Interviewer: The starting design is an antibody Fv against a head-tail adaptor protein.

Target: MIWKSCDLQIKEGQTEDVLGNQTGGKWSTVKKTVCRFTPWTDEQISLEGREVTRNEQRFAIPVLFSDFPECSHTVIDGVRQEITQKIDLAPRYTVIQVKVYKE

Starting Fv: VH: QVQLVQSGAEVKKPGASVKVSCKGSGYTDTIYYMHWVRQAPGQRLEWIGEILSPGGITRYNQKFKGRVTLTVDISASTAYMELSSLRSEDTAVYYCARENDDLEAMEIWGQGTLVTVSS VL: DVVMTQSPLSLPVTPGEPASISCRSSQSLLNALGNYQLNWYLQKPGQSPQLLIYGASNRASGVPDRFSGSGSGTDFTLKISRVEAEDVGVYYCMQTVAEPPTFGQGTKVEIK

Folding the sequences together gives this model.
Amino acid sequence: MIWKSCDLQIKEGQTEDVLGNQTGGKWSTVKKTVCRFTPWTDEQISLEGREVTRNEQRFAIPVLFSDFPECSHTVIDGVRQEITQKIDLAPRYTVIQVKVYKE
Amino acid sequence: QVQLVQSGAEVKKPGASVKVSCKGSGYTDTIYYMHWVRQAPGQRLEWIGEILSPGGITRYNQKFKGRVTLTVDISASTAYMELSSLRSEDTAVYYCARENDDLEAMEIWGQGTLVTVSS
Amino acid sequence: DVVMTQSPLSLPVTPGEPASISCRSSQSLLNALGNYQLNWYLQKPGQSPQLLIYGASNRASGVPDRFSGSGSGTDFTLKISRVEAEDVGVYYCMQTVAEPPTFGQGTKVEIK
């Protein structure tokens, strides 16, 4: 199966402490959707460099770019990953780029 | 083998609605796009819309604005297209077609359903 | 809508000879990931369409290797290296890069 469940998340309810630091908060799922892995092409590896293409992955999500909710992270296979870029792949998808956990 | 079998031909009057079914068999994937395409006599193919199963995410050709509804009954392995406010120009063969998500192409087609709209 | 223009619209062929069908789009079919979203379908007489080529150049499962697709930008070609009698029908190109997906007018291939 090449489609996976994907939760789009944001951290809500953070407050500022007496030193100005953001503290607390919890993860909220703003949308539950599906995604599929979108591998880097050889040309994109050449253009973006191996540092980026080894440390980040891309997933296609069937949500229009104009409708894509405000979110900072995905949860895929139980792993929360930071979104670093969104790409408009009209007319069906938003492609998200996420940081890969090592290990 | 993977097959799509559509409901039989329909004759309708202008202003009526039609609901065409498309039953799938021979595949185990639970996530797929079903497309609907029509072909008026002697004309080119025309895309109507698509639905992602499950979840029911749809895209429609704006030409059919507000007249078409796509649905899927997952337990019956059956997709439906309902077209309302029929006009004589809607006379066509209506196809369902299944896409594997990696192709962005309609790999498996139903046999077609002739819908005739006449007074 | 993206306009897809096929040439020729009618193509009489002699079995055993090559055939070539052109498809031109009103805008580039390159998507944001660097792939061309152009498909070729064959509709044989009295049948549903069948997929021949996807992504401009990839042969669908079960399609003979006498069929090949090529092209880039706005110009795409389907070639049949040696036409067989079973290849008669109407060939359509289809773009999926812009909403709505659109088809060309069709090219009718028939034995002369």

How does it sit?

Designer: All structures and binding effects here are computed, not measured. Numbering is sequential along each chain; binder residues carry VH or VL, and the rest are the target's.

Arg92 forms salt bridges with VH Glu50 and VH Glu99 and a hydrogen bond with VH His35. VH Tyr33 lies against Arg92 and Tyr93, hydrogen-bonding to the latter. Around them, VH Glu104 pairs with Arg36, VH covers Trp3 and Pro62, and VL covers Leu89.

Interviewer: What does the first step, VH G55I, do?

Designer: It is predicted to improve binding. Glycine has no steady contact, whereas isoleucine reaches Val34, plausibly burying nonpolar surface. This becomes the reference, the best design so far, on which further swaps are made and judged.

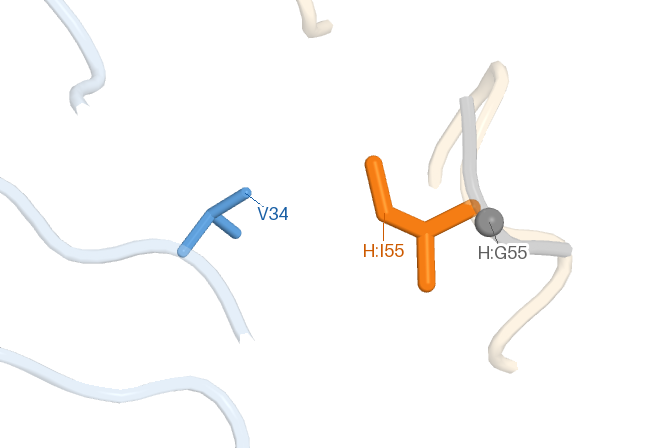
VH G55I beside Val34, with the old side chain gray, the new orange and target residues blue. Here and below, any dashes link polar atoms that lie close in one sampled model; the text counts only contacts that most of the models share.

Interviewer: And VH E99Y+D102T?

Designer: The predicted effect is strongly negative. VH Tyr99 loses the salt bridge to Arg92, and VH Thr102 gives up aspartate's contacts with Met1. Lost charge pairing is a likely cause, though the swaps aren't separated.

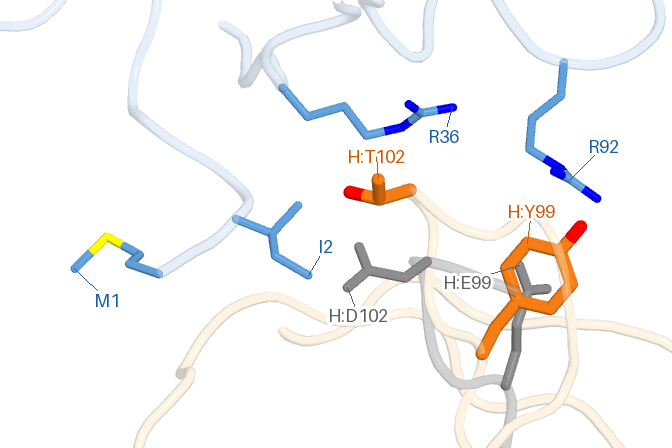
VH E99Y+D102T with Met1, Ile2, Arg36 and Arg92.

Interviewer: What about VH I31F + VL L33D?

Designer: They are predicted to impair binding. Phenylalanine keeps isoleucine's contact with Trp3. Aspartate stays against Leu89, adding a Gln44 hydrogen bond and an Arg58 salt bridge. Those gains don't explain the decline; partly burying a charge may cost more than it returns.

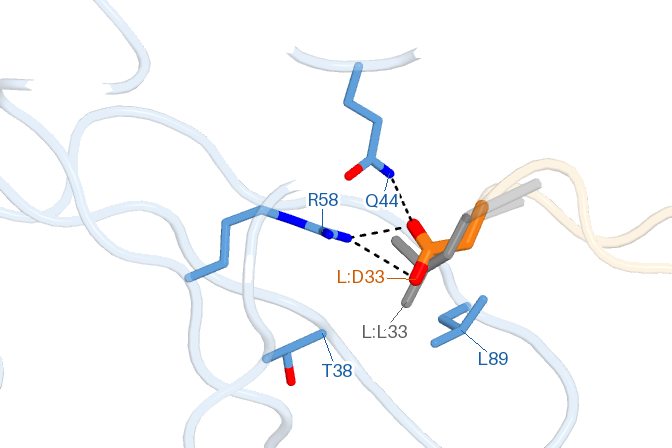
VL L33D among Thr38, Gln44, Arg58 and Leu89.

Interviewer: How does VH D101Y fare?

Designer: Predicted binding is about unchanged, so the reference stays. A hydrogen bond to Trp3 gives way to packing against Ile2, while VH Asp102 trades packing on Met1 for pairing with Arg36. The exchanges may cancel.

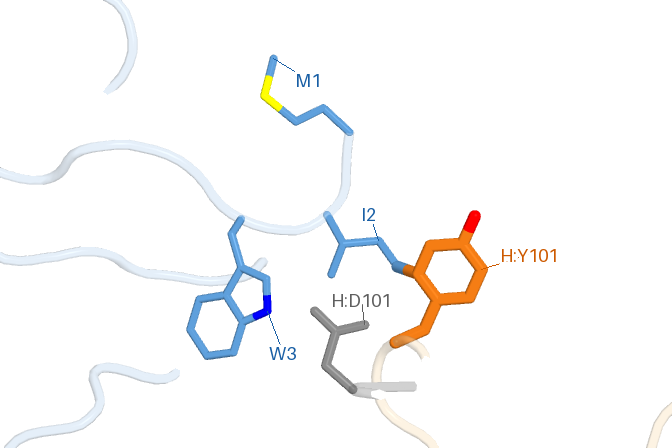
VH D101Y near Met1, Ile2 and Trp3.

Interviewer: And VH Y33R+R59Y?

Designer: This is predicted to impair binding severely. The old residues lie along Pro91, Arg92 and Tyr93, but the variant cannot be placed reliably, leaving its contacts unknown. Replacing a ring with a positive charge beside Arg92 could be unfavorable.

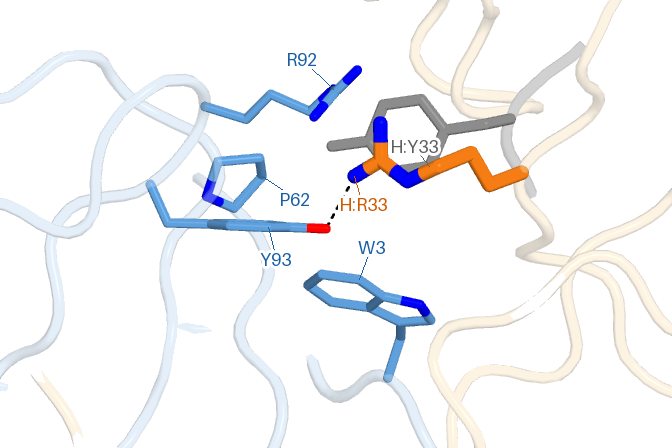
VH Y33R with Trp3, Pro62, Arg92 and Tyr93.

Interviewer: What comes of VH Y33W+I55S?

Designer: A negative predicted effect. Tryptophan keeps the Arg92 contact and the Tyr93 hydrogen bond but no longer packs against Tyr93. Small, polar serine lets go of Val34. Either loss could matter.

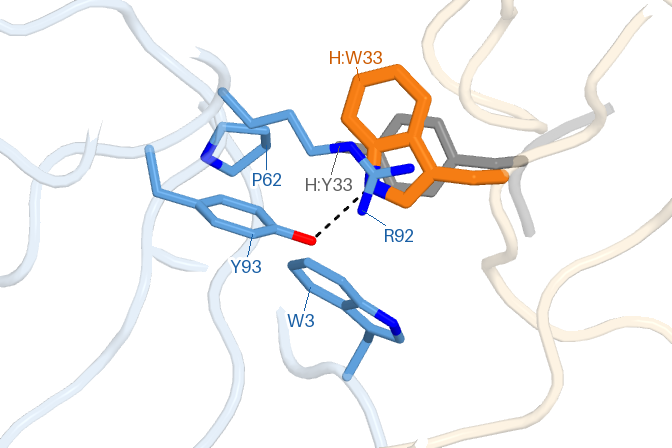
VH Y33W with Trp3, Pro62, Arg92 and Tyr93.

Interviewer: Next, VH I31W+D102Y?

Designer: The predicted effect is neutral, and neither swap is kept. VH Trp31 touches Val34 as well as Trp3, and VH Tyr102 leaves Met1 for Arg36, Thr38, Leu89 and Tyr93. However, VH Ile55 loses Val34 and VH Tyr33 its hydrogen bond, perhaps offsetting the added packing.

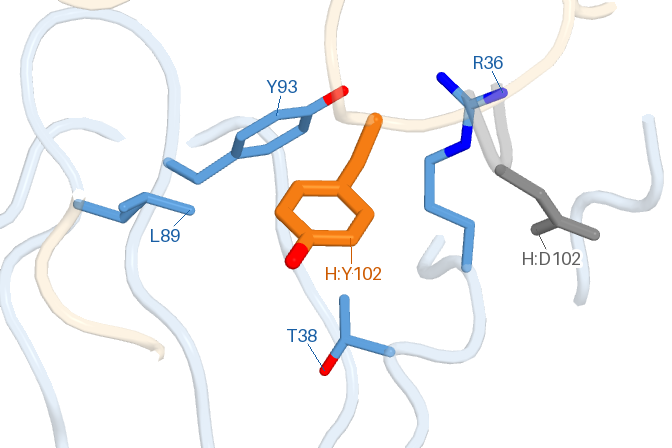
VH D102Y with Arg36, Thr38, Leu89 and Tyr93, the old binder overlaid on the new pose.

Interviewer: What does VH R59Q do alone?

Designer: It is predicted to impair binding. Arginine rests against Pro91 and Arg92 despite the like charge; glutamine holds neither. The pose shifts, and hydrogen bonds to Arg92 and Tyr93 disappear. Arginine's long reach apparently outweighs any repulsion.

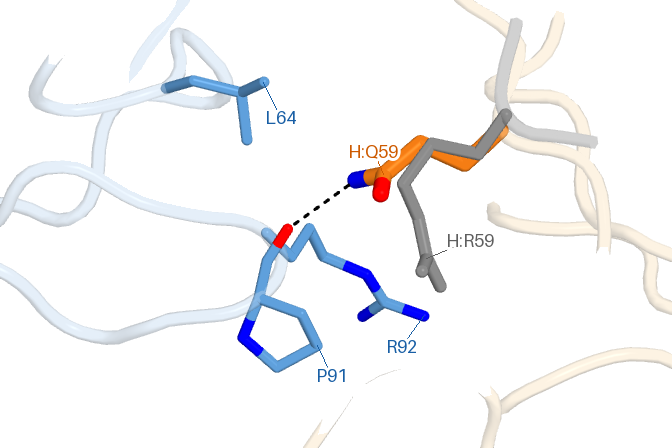
VH R59Q near Leu64, Pro91 and Arg92.

Interviewer: And VH E50D+I57V?

Designer: Predicted binding hardly moves, and the reference stands. Both side chains shorten, losing the Arg92 salt bridge and the Pro62 contact respectively, while VL Leu33 gains Ile87. The contacts don't readily explain this tolerance.

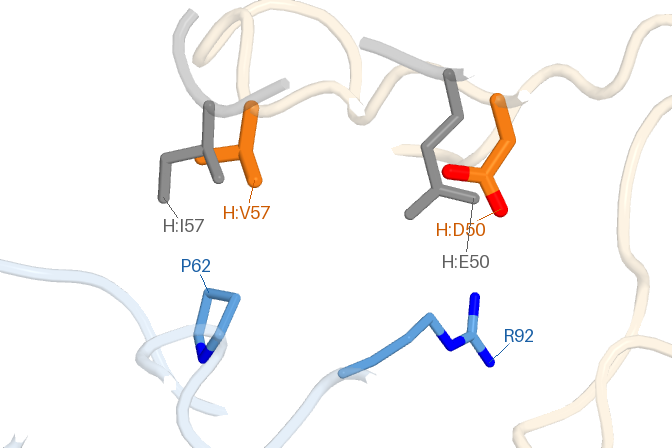
VH E50D+I57V beside Pro62 and Arg92.

Interviewer: How about VH R59W+D101L?

Designer: The predicted effect is sharply negative. The swaps remove the arginine lying against Pro91 and Arg92 and the aspartate hydrogen-bonded to Trp3. No trustworthy pose emerges, so what their hydrophobic replacements touch is uncertain.

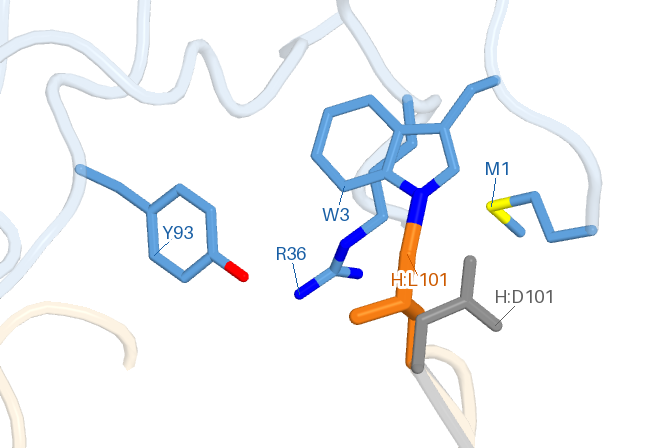
VH D101L with Met1, Trp3, Arg36 and Tyr93.

Interviewer: And VH E99W?

Designer: It is predicted to impair binding greatly. Tryptophan lies against Arg92 but cannot replace the salt bridge, and VH Tyr33 loses its hydrogen bond. As with tyrosine here, the lost charge, the added bulk or both may be responsible.

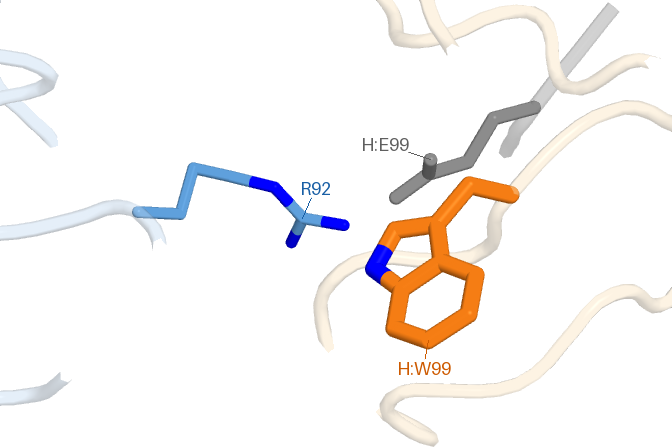
VH E99W beside Arg92.

Interviewer: What happens with VH D102E + VL E99S?

Designer: The predicted effect is positive, making this the new reference. VH Glu102 releases Met1 without finding a steady partner, VL Ser99 keeps the Pro91 contact, and VL Leu33 gains Ile87. VH Tyr33 and VH His35 lose their hydrogen bonds, so the contacts offer no clear explanation.

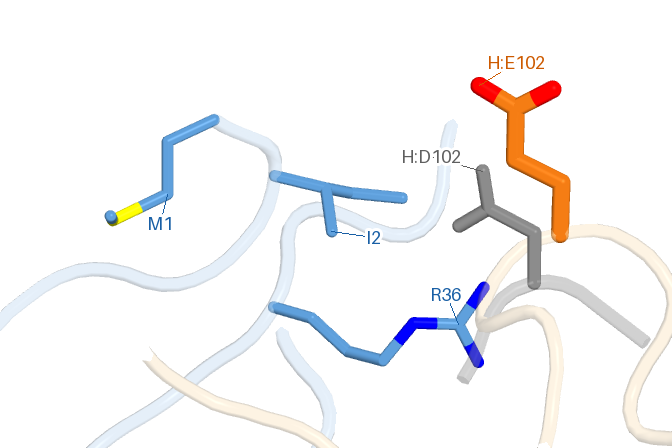
VH D102E near Met1, Ile2 and Arg36.

Interviewer: From there, VH D101P + VL N31L?

Designer: That step is predicted to impair binding heavily. Proline still touches Trp3 but loses aspartate's hydrogen bond, while leucine meets Leu89 as asparagine does. Proline may also strain the loop, though neither swap is isolated.

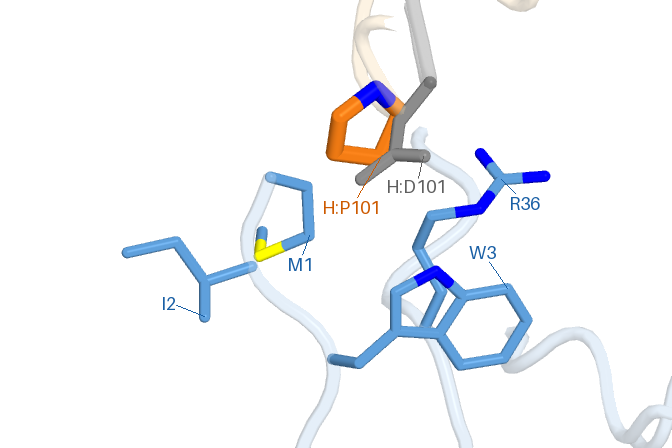
VH D101P with Met1, Ile2, Trp3 and Arg36.

Interviewer: And VH Y33E + VL A32G?

Designer: The predicted effect is large and negative. Glutamate forms a salt bridge with Arg92 and a hydrogen bond with Tyr93, but the ring's packing against both is gone. Glycine, like alanine, only grazes Ile87 through Leu89. Polar links seem a poor substitute for the ring, although glycine could also loosen its loop.

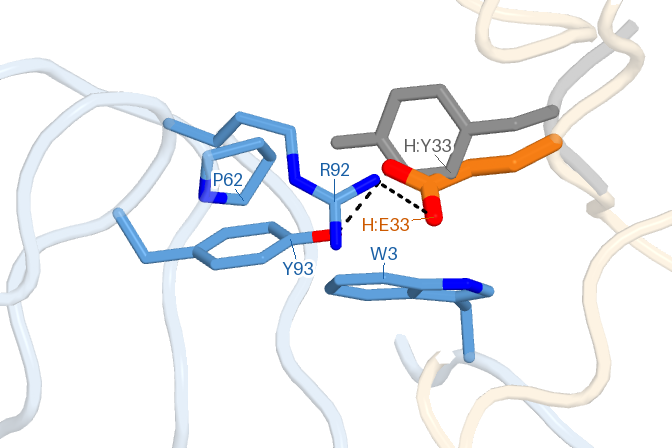
VH Y33E with Trp3, Pro62, Arg92 and Tyr93.

Interviewer: What about VH P54G + VL N35L?

Designer: The pair is predicted to improve binding and joins the reference. Neither old residue has a steady contact; glycine makes none either, and leucine merely brushes Thr41. The benefit may be indirect, since VH His35 regains its Arg92 hydrogen bond and VH Leu52 reaches Trp3.

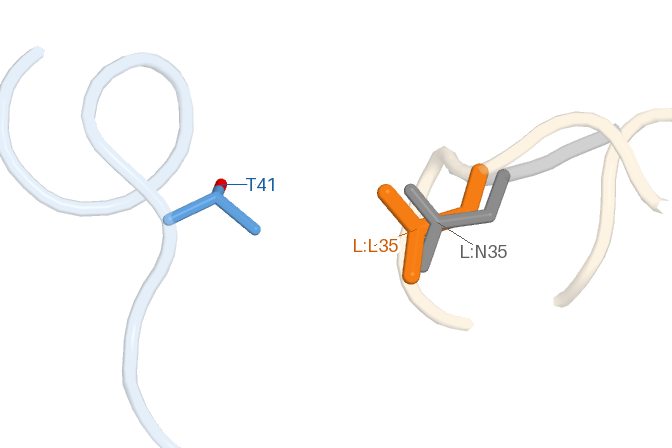
VL N35L beside Thr41.

Interviewer: Which design comes out best overall?

Designer: The one carrying VH P54G+G55I+D102E and VL N35L+E99S: VH: QVQLVQSGAEVKKPGASVKVSCKGSGYTDTIYYMHWVRQAPGQRLEWIGEILSGIGITRYNQKFKGRVTLTVDISASTAYMELSSLRSEDTAVYYCARENDELEAMEIWGQGTLVTVSS VL: DVVMTQSPLSLPVTPGEPASISCRSSQSLLNALGLYQLNWYLQKPGQSPQLLIYGASNRASGVPDRFSGSGSGTDFTLKISRVEAEDVGVYYCMQTVASPPTFGQGTKVEIK

Its predicted binding is far better than the start's, with moderate confidence in the modelled interface.

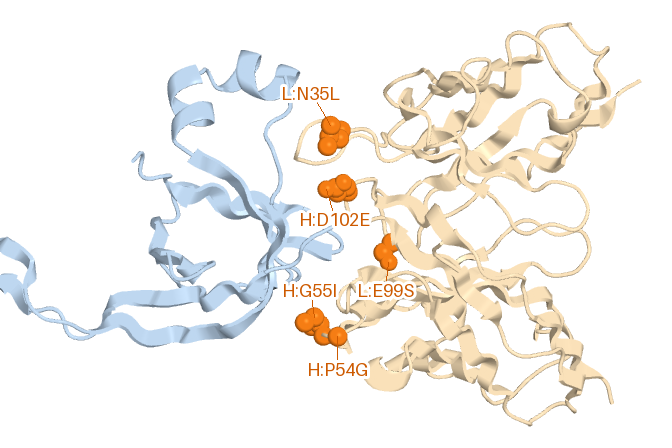
The final complex, target pale blue and binder pale orange, with side chains that differ from the start as orange spheres.

Interviewer: So what does this target want from a binder?

Designer: The predictions favor surrounding Arg92 with an acid at VH 99, tyrosine at VH 33 and arginine at VH 59, which ends up hydrogen-bonded to the backbone of Pro91 and Arg92. They also favor a nonpolar rim: VH Ile55 on Val34, VH Ile31 and VH Leu52 on Trp3, and VL Leu33 on Ile87, Leu89 and Val95.

They argue against aromatics at VH 99 and glutamine at VH 59. Less certainly, because the evidence comes from paired swaps, they disfavor charge at VH 33 or VL 33 and proline at VH 101. Throughout, preserving the fit around Arg92 appears to count for more than simply adding contacts.